The target is a DUF721 domain-containing protein from the unclassified Parcubacteria group: MAWIDINKILKSVKSRPQIKDKLKEQIIKKYLQKKRGIRDIVFRKGTLKIKVESTGLFQELFLNKENFRKEINDYLKEDTVEEVVLKRG

The starting binder is an antibody Fv: VH: QVQLVQSGGGVVQPRRSLRLSCAASGFSFSFFFMHWVRQAPGKGLEWVAVILGISGETYYADSVKGRFTVSRDNSKNTLYLQMNSLRAEDTSVYYCARLNYVRISRGRSSGMFDTWGQGTLVTVSS VL: QPVLTQPPSASGSPGQRVTISCSGSSSNIGSNDVNWYQQLPGTAPKLLIYSNNQRPSGVPDRFSGSKSGTSASLAISGLQSEDEAVYYCAAADSSRSYAWVFGGGTKLTVL

Co-folded model of the target and the binder:
């Protein structure tokens, strides 16, 4: 898994919050690209919204949201994701 | 009931291999960090290895790196520890444990080993 | 050998209070929450304290934990004979990805 220095990237665009959110969103999408059944990933203002294709995966993620959030934030090297919102599609 | 049931231990000769199993039930196995912790006879607990939930990445204590491999089969809710090139100092009771994170405050989580298997004895002797 | 330092033994009489210390470094206890585990003879460890001072459901309030700097303490008040066990402190190790470290264990004897 390639490591990305998000802090270096964000400093180059520091005065535009929506651009920082879009960059963080792309990094999260890359991290989750191997996890099947997750799509429509959106990140804005600390909230990660994802669409989950099956009821089984929805239930697994719903019960384990904190472990999921922790692993994503570890990849980002900061506590960027404050909330995870799941949608069943 | 959240439960971890272990199997696969025994007596083996040095430089041989053994695979331990840890079957999970009562929780959504695929999103938890799963760990191995061992305890030599009469000694304390020593962390051995982890496999992450999302990425499946693995990390090891220096004492076992290159010899042990953690894997998981989510279709069977089972965690494995493949132990190669076994040495006498690997003699231990091996525990699998679930690392759970709970939210303490905004943006802060705390980890804990909230569920342990019953332990599996591995004895390496000639 | 163990990364976190605990006294090898402790003792007290029924009804008394005992404390068990745990000493680490900036990379473990100094940067991360401390857990305590109780291990009764012949059994797996059991979570006793998490997040420095929190008790999981079913753990009596006579068990309490604290953390200061790079050290932690487990206090057991109102000692009972069933408290006779080995107690381990534990913390994540920020110097290595996802690693955990344990104390050497303290064998508590109830006199």
């Amino acid at each position: 898994m390639a490591w990305i220095d998000i802090n270096k990237i964000l400093k180059s665009v520091k005065s535009r919050p929506q651009i920082k959110d879009k960059l963080k969103e792309q990094i999260i999408k890359k991290y989750l690209q191997k996890k099947r059944g997750i799509r429509d990933i959106v990140f804005r203002k600390g909230t990660l919204k994802i669409k989950v294709e099956s009821t089984g995966l929805f239930q697994e993620l719903f019960l384990n949201k904190e472990n999921f959030r922790k692993e994503i934030n570890d990849y980002l090297k900061e506590d960027t994701v404050e909330e995870v919102v799941l949608k069943r599609g | 009931q959240v439960q971890l049931v272990q199997s696969g231990g025994g007596v083996v000769q040095p430089r041989r291999s053994l695979r331990l199993s840890c079957a999970a039930s009562g929780f959504s196995f695929s999103f938890f960090f799963m760990h191995w912790v061992r305890q030599a006879p009469g000694k304390g607990l020593e962390w051995v290895a982890v496999i992450l939930g999302i990425s499946g990445e693995t990390y090891y204590a220096d004492s076992v790196k290159g010899r042990f491999t953690v894997s998981r089969d989510n279709s069977k809710n089972t965690l494995y520890l493949q132990m190669n090139s076994l040495r006498a100092e690997d003699t231990s009771v091996y525990y699998c444990a679930r690392l759970n994170y709970v939210r303490i405050s905004r943006g802060r989580s705390s980890g804990m080993f909230d569920t342990w298997g019953q332990g599996t004895l591995v004895t390496v002797s000639s | 050998q163990p990364v976190l330092t605990q006294p090898p033994s402790a003792s007290g009489s029924p009804g008394q209070r005992v404390t068990i210390s745990c000493s680490g470094s900036s990379s473990n206890i100094g940067s991360n929450d401390v857990n305590w585990y109780q291990q009764l003879p012949g059994t797996a460890p059991k979570l006793l304290i998490y997040s420095n001072n929190q008790r999981p459901s079913g753990v009596p309030d006579r068990f309490s934990g604290s953390k200061s700097g790079t050290s932690a303490s487990l206090a057991i008040s109102g000692l009972q004979s069933e408290d006779e066990a080995v107690y381990y402190c534990a913390a994540a190790d920020s110097s290595r990805s996802y690693a955990w470290v344990f104390g050497g264990g303290t064998k508590l004897t109830v006199l």

The site is mostly helical, with a hydrophobic patch (Tyr31, Leu61, Phe68) and a polar, acid-rich stretch (Asn64, Glu66, Asn67, Glu71, Asp74). Target residues have no prefix, while H: and L: mark the binder's heavy and light chains, each numbered sequentially. All structures and outcomes here are computed, not measured. Each mutant is compared with the parent sequence, the best design so far.

Is H:Glu57Ile/H:Val102Thr predicted to improve complementarity at the interface? The old residues only graze Met1 and Glu66, respectively.

Prediction: Yes, modelled binding improves, and both changes are kept. H:Ile57 has no steady contact and H:Thr102 still grazes Glu66, so the contacts don't explain the gain.

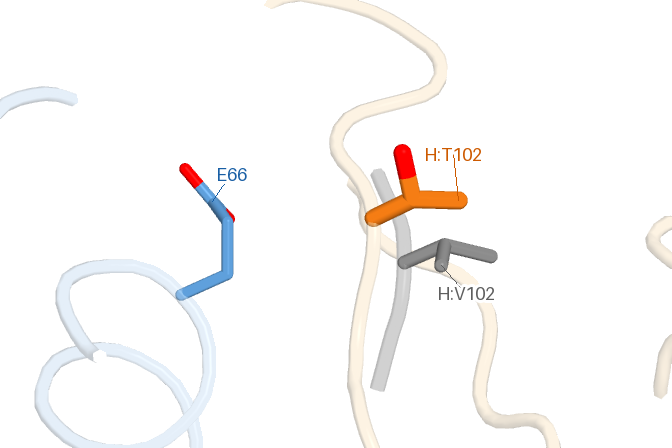
H:Val102Thr beside Glu66, with the old side chain gray, the new one orange and the target blue. Each close-up shows one of several predicted models, with close polar atoms joined by dashes; the discussion ignores those that don't recur across predictions.

Is the H:Ser55Leu mutant predicted to be the better binder? The serine hydrogen-bonds to Glu71 through both side chain and backbone.

Prediction: No, it is comparable, and the parent sequence stays. Leucine keeps the backbone bond and rests against Tyr31 and Tyr75, perhaps offsetting the lost hydroxyl bond.

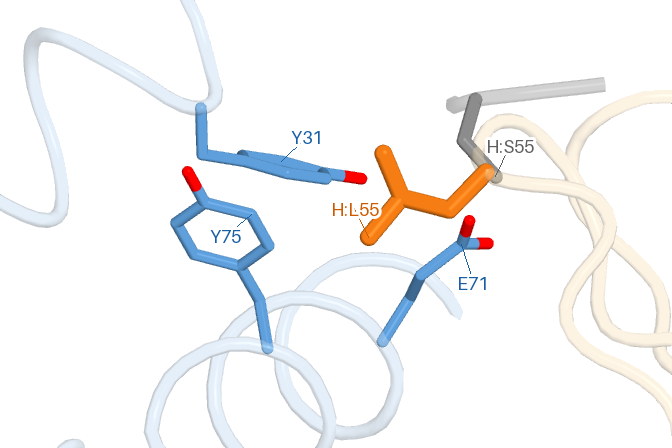
H:Ser55Leu with Tyr31, Glu71 and Tyr75.

Would you expect H:Phe31Arg/H:Phe32Ile to destabilise the complex? In CDR-H1, H:Phe31 nestles among Lys35, Leu57, Glu60, Leu61, Asn64 and Phe68, while H:Phe32 meets Asn64 and Asn67.

Prediction: Yes, it is likely to be severely destabilised. No reliable pose emerges. Burying arginine among hydrophobic residues is a plausible cause, though neither change is tested alone.

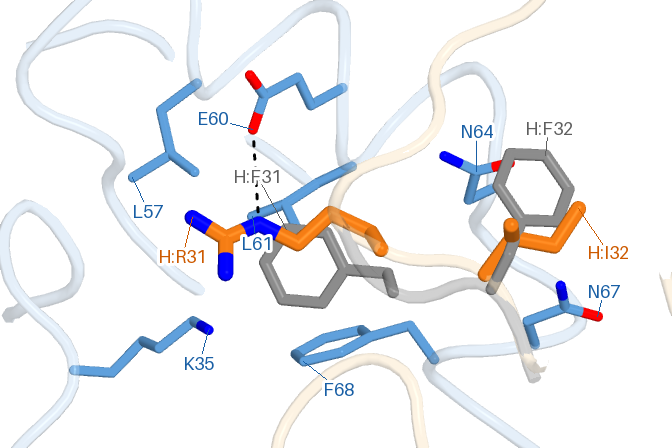
H:Phe31Arg/H:Phe32Ile near Leu61, Asn64, Asn67 and Phe68.

Does H:Phe33Glu leave predicted binding increased, decreased or unchanged? The ring lies against Glu71.

Prediction: Decreased. Glutamate finds no lasting partner, and H:Ser30 loses its hydrogen bond to Glu60. Repulsion from Glu71 is a likely reason.

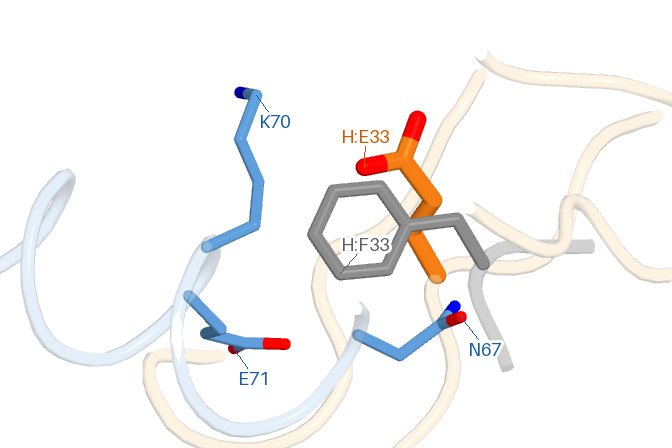
H:Phe33Glu with Asn67, Lys70 and Glu71.

Does H:Ile54Lys/H:Gly107Thr improve the modelled fit? In CDR-H2, H:Ile54 contacts Tyr31, Leu32, Phe68, Glu71 and Ile72, its backbone bonding to Glu71. In CDR-H3, H:Gly107 skims Arg69, Asp79 and Glu82.

Prediction: No, computed binding worsens greatly. The binder cannot be placed with confidence. The hydrophobic surroundings probably suit lysine poorly, although threonine may contribute.

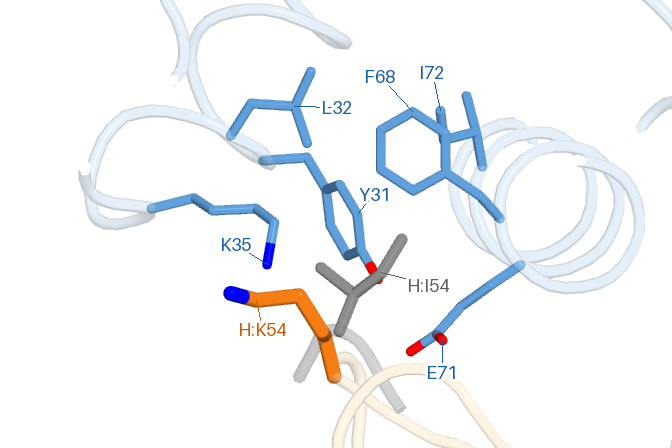
H:Ile54Lys among Tyr31, Leu32, Phe68 and Ile72.

Is H:Phe31Tyr/H:Gly53Tyr predicted to bind better? H:Phe31 occupies the patch around Leu61 and Phe68, and the H:Gly53 backbone hydrogen-bonds to Glu71.

Prediction: No, predicted worse. H:Tyr53 reaches Asn67 and Phe68, but H:Tyr31 retains only Lys35, Leu57 and Leu61. The two rings may compete for the same surface.

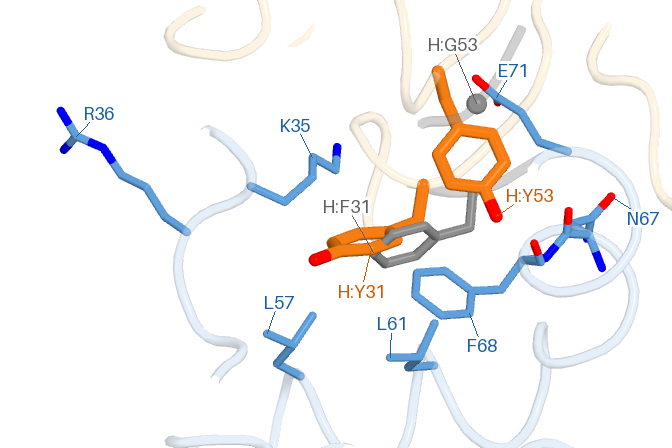
H:Phe31Tyr/H:Gly53Tyr with Lys35, Leu61, Asn67 and Phe68.

Would you expect H:Ile54Met to destabilise the complex? The isoleucine sits among Tyr31, Leu32, Phe68, Glu71 and Ile72.

Prediction: No, the complex is likely stabilised, and the change is kept. Methionine touches Lys35, Phe68 and Glu71 and preserves the backbone bond, while H:Arg106 gains hydrogen bonds to Lys45 and Thr47. A flexible chain that remains hydrophobic may settle more easily here.

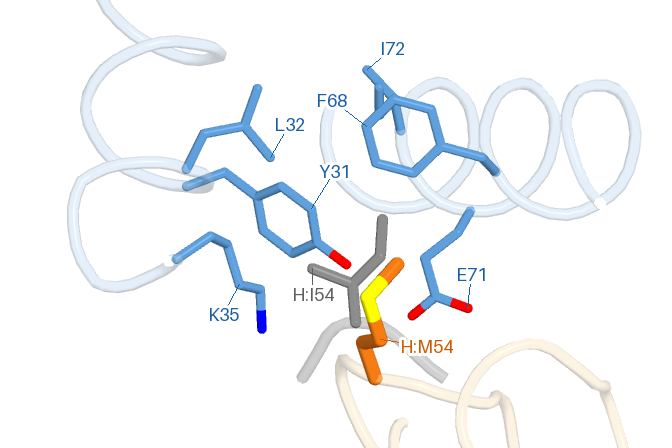
H:Ile54Met with Tyr31, Lys35, Phe68 and Glu71.

Is predicted binding increased, decreased or unchanged by H:Gly53Gln/H:Ser55Leu? Both old residues hydrogen-bond to Glu71.

Prediction: Decreased. Glutamine meets Asn67 and Glu71, and leucine meets Tyr31 and Tyr75. This packing apparently fails to repay possible crowding at H:53 and the lost serine hydroxyl.

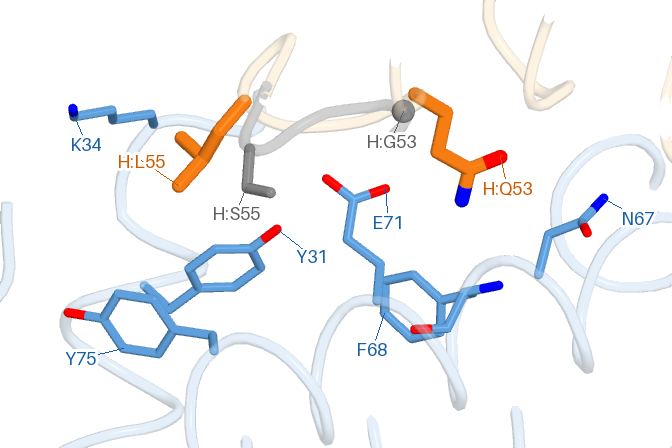
H:Gly53Gln/H:Ser55Leu with Tyr31, Asn67, Glu71 and Tyr75.

Does H:Gly53Gln alone improve modelled complementarity? The glycine holds Glu71 through its backbone.

Prediction: No, binding is predicted to worsen sharply. No dependable pose is found, suggesting that this parent sequence leaves little room for a side chain there.

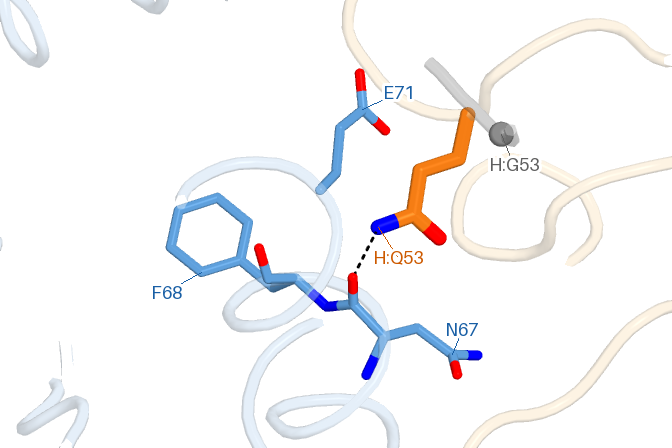
H:Gly53Gln near Asn67, Phe68 and Glu71.

Is the H:Phe33Met/H:Leu52Lys mutant predicted to be the better binder? H:Phe33 leans on Lys70 and Glu71, and H:Leu52 on Asp74.

Prediction: Yes, predicted better, and it becomes the parent sequence. H:Lys52 forms a salt bridge with Asp74, while H:Met33 only brushes Glu71. The pose shifts, and H:Ser28 gains hydrogen bonds to Lys35 and Glu60. Charge pairing may help, but the effects of the two changes cannot be separated.

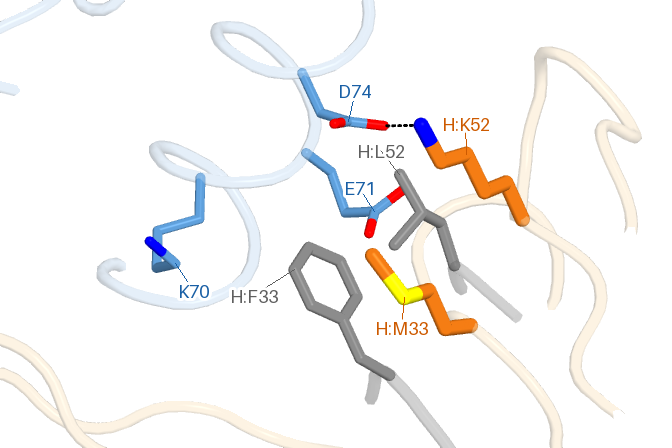
H:Phe33Met/H:Leu52Lys with Lys70, Glu71 and Asp74.

Would you expect H:Arg98Asn/L:Tyr98Phe to destabilise the complex? The arginine grazes Asn64, and the CDR-L3 tyrosine hydrogen-bonds to Asp74.

Prediction: Yes, the complex is likely destabilised. H:Asn98 has no steady contact, L:Phe98 touches Asp74 without a hydrogen bond, and H:Ser28 loses its new bonds. These polar losses may account for the decline.

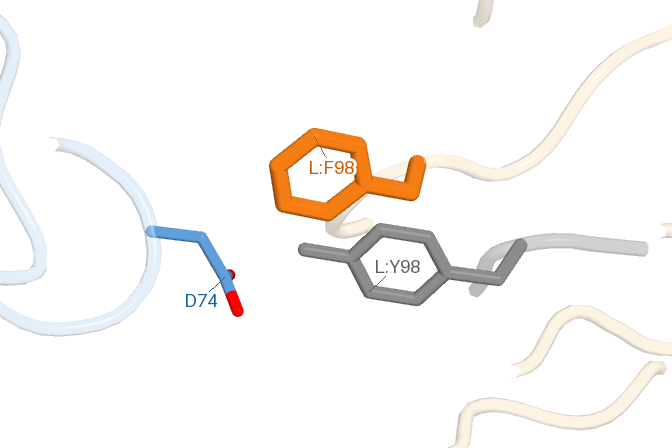
L:Tyr98Phe beside Asp74.

In this parent sequence, does H:Ser55Leu leave predicted binding increased, decreased or unchanged? The serine now has no lasting target contact.

Prediction: Decreased. Leucine again reaches Tyr31 and Tyr75, but H:Ser28 loses its bonds to Lys35 and Glu60. A previously neutral change may now buy local packing at the expense of contacts elsewhere.

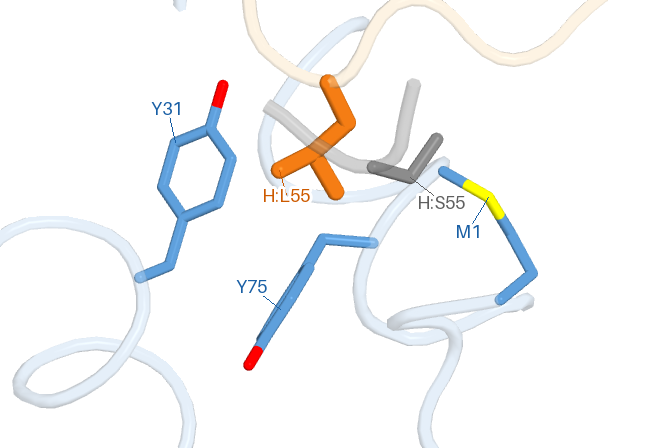
H:Ser55Leu with Met1, Tyr31 and Tyr75.

Does H:Phe27Val/H:Leu99Tyr improve the modelled interface? The old residues lightly touch Glu60 and Asn67, respectively.

Prediction: No, computed binding is about the same, and the parent sequence stays. H:Val27 contacts Leu57 and Glu60 and bonds through its backbone to Lys35 and Glu60, while H:Tyr99 remains peripheral. H:Ser28 loses its Lys35 bond, so gains and losses may cancel.

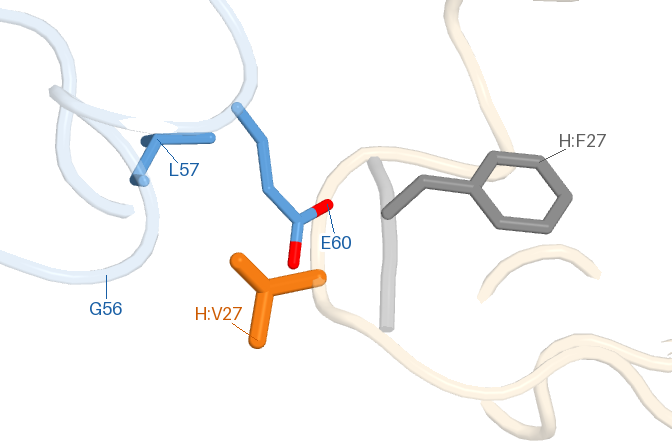
H:Phe27Val near Gly56, Leu57 and Glu60, with the old binder laid onto the new pose.

Is H:Gly53Arg/H:Thr102Lys predicted to bind better? The glycine now just skims Glu71, as the threonine does Glu66.

Prediction: No, predicted worse. Arginine lies against Glu71 and forms a salt bridge with Asp74, while lysine only grazes Glu66. The pose shifts and H:Ser28 loses its bonds, which may cost more than the bridge earns.

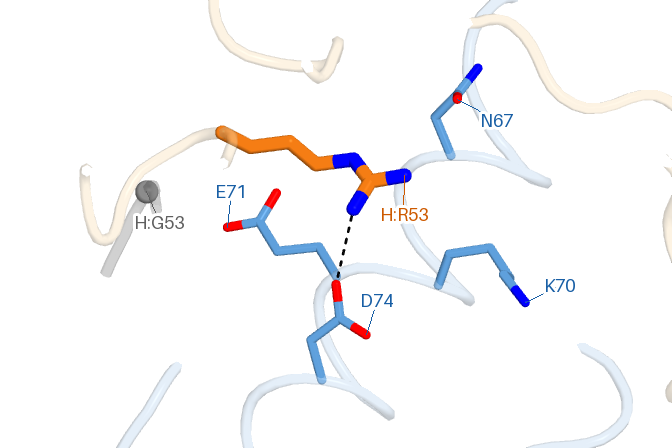
H:Gly53Arg with Asn67, Lys70, Glu71 and Asp74.

Would you expect H:Asn100Thr/H:Ser109Glu to destabilise the complex? In CDR-H3, the asparagine hydrogen-bonds to Asn64, while the serine bonds to Glu66 and touches Lys70.

Prediction: Yes, a large loss of stability is likely. No trustworthy pose remains. Glutamate probably repels Glu66, and the Asn64 bond may suffer too.

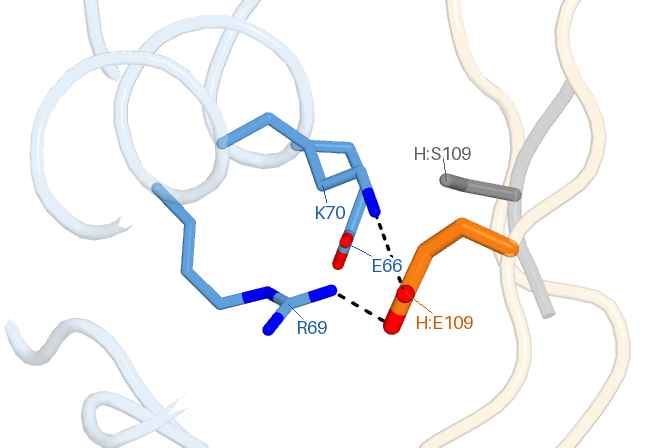
H:Ser109Glu near Glu66, Arg69 and Lys70.

Is predicted binding increased, decreased or unchanged by H:Gly53Gln/H:Ser105Arg/H:Arg106Ser? The glycine brushes Glu71, and neither CDR-H3 residue has a steady contact.

Prediction: Increased, and all three changes are kept. H:Gln53 rests on Glu71, H:Ser30 and H:Met54 gain contact with Lys35, and the swapped pair still has no steady partner. Glutamine alone fares badly in an earlier parent sequence, so the intervening pose shift or the swap may be what accommodates it.

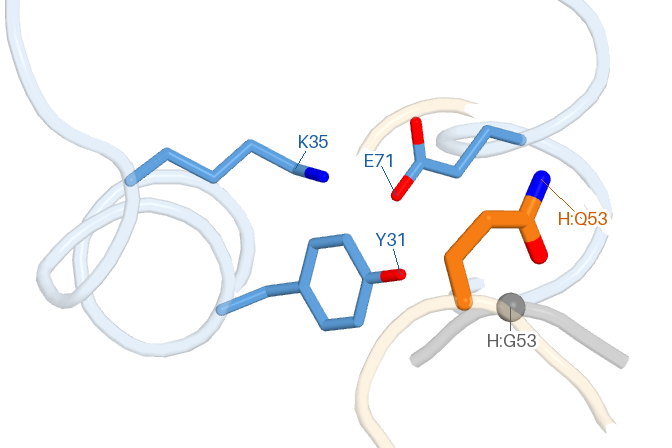
H:Gly53Gln with Tyr31, Lys35 and Glu71.

That mutant is the best overall and is predicted to bind far better than the start. It carries H:Phe33Met, H:Leu52Lys, H:Gly53Gln, H:Ile54Met, H:Glu57Ile, H:Val102Thr, H:Ser105Arg and H:Arg106Ser.

Its sequence is: VH: QVQLVQSGGGVVQPRRSLRLSCAASGFSFSFFMMHWVRQAPGKGLEWVAVIKQMSGITYYADSVKGRFTVSRDNSKNTLYLQMNSLRAEDTSVYYCARLNYTRIRSGRSSGMFDTWGQGTLVTVSS VL: QPVLTQPPSASGSPGQRVTISCSGSSSNIGSNDVNWYQQLPGTAPKLLIYSNNQRPSGVPDRFSGSKSGTSASLAISGLQSEDEAVYYCAAADSSRSYAWVFGGGTKLTVL

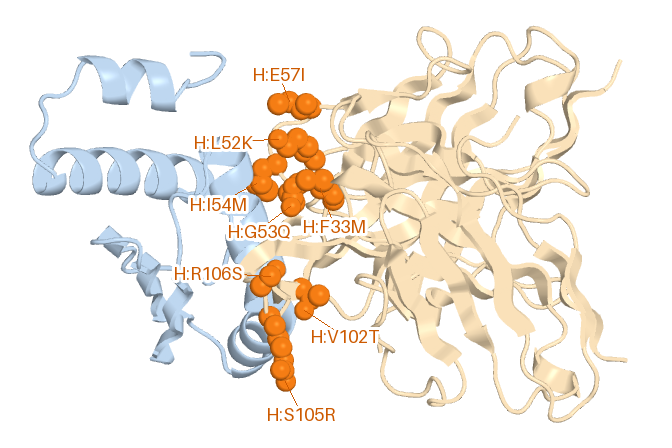
The final complex, with the target pale blue, the binder pale orange and side chains that differ from the start as orange spheres.

So what does this target want? The predictions favor hydrophobic side chains on its hydrophobic patch: phenylalanine at H:31 against Ile38, Leu61 and Phe68, and methionine at H:54 along Tyr31, Lys34 and Lys35. Aromatic rings at H:32, H:101 and L:98 cover the polar stretch from Asn64 to Asp74.

Around this core, the favored design keeps small hydrogen-bonding residues: H:Ser28 for Glu60, H:Asn100 for Asn64 and H:Ser109 for Glu66. H:Arg103, never varied, pairs with Glu83. Lysine at H:52, near Asp74, is favored together with methionine at H:33.

The predictions argue against acidic residues facing Glu71 or Glu66 and against charges at H:31 or H:54, although only H:Phe33Glu is tested in isolation. Leucine at H:55 brings no gain, and a side chain at H:53 is risky and depends on its context. Judge any new contact, even a salt bridge, by what the rest of the interface gives up for it.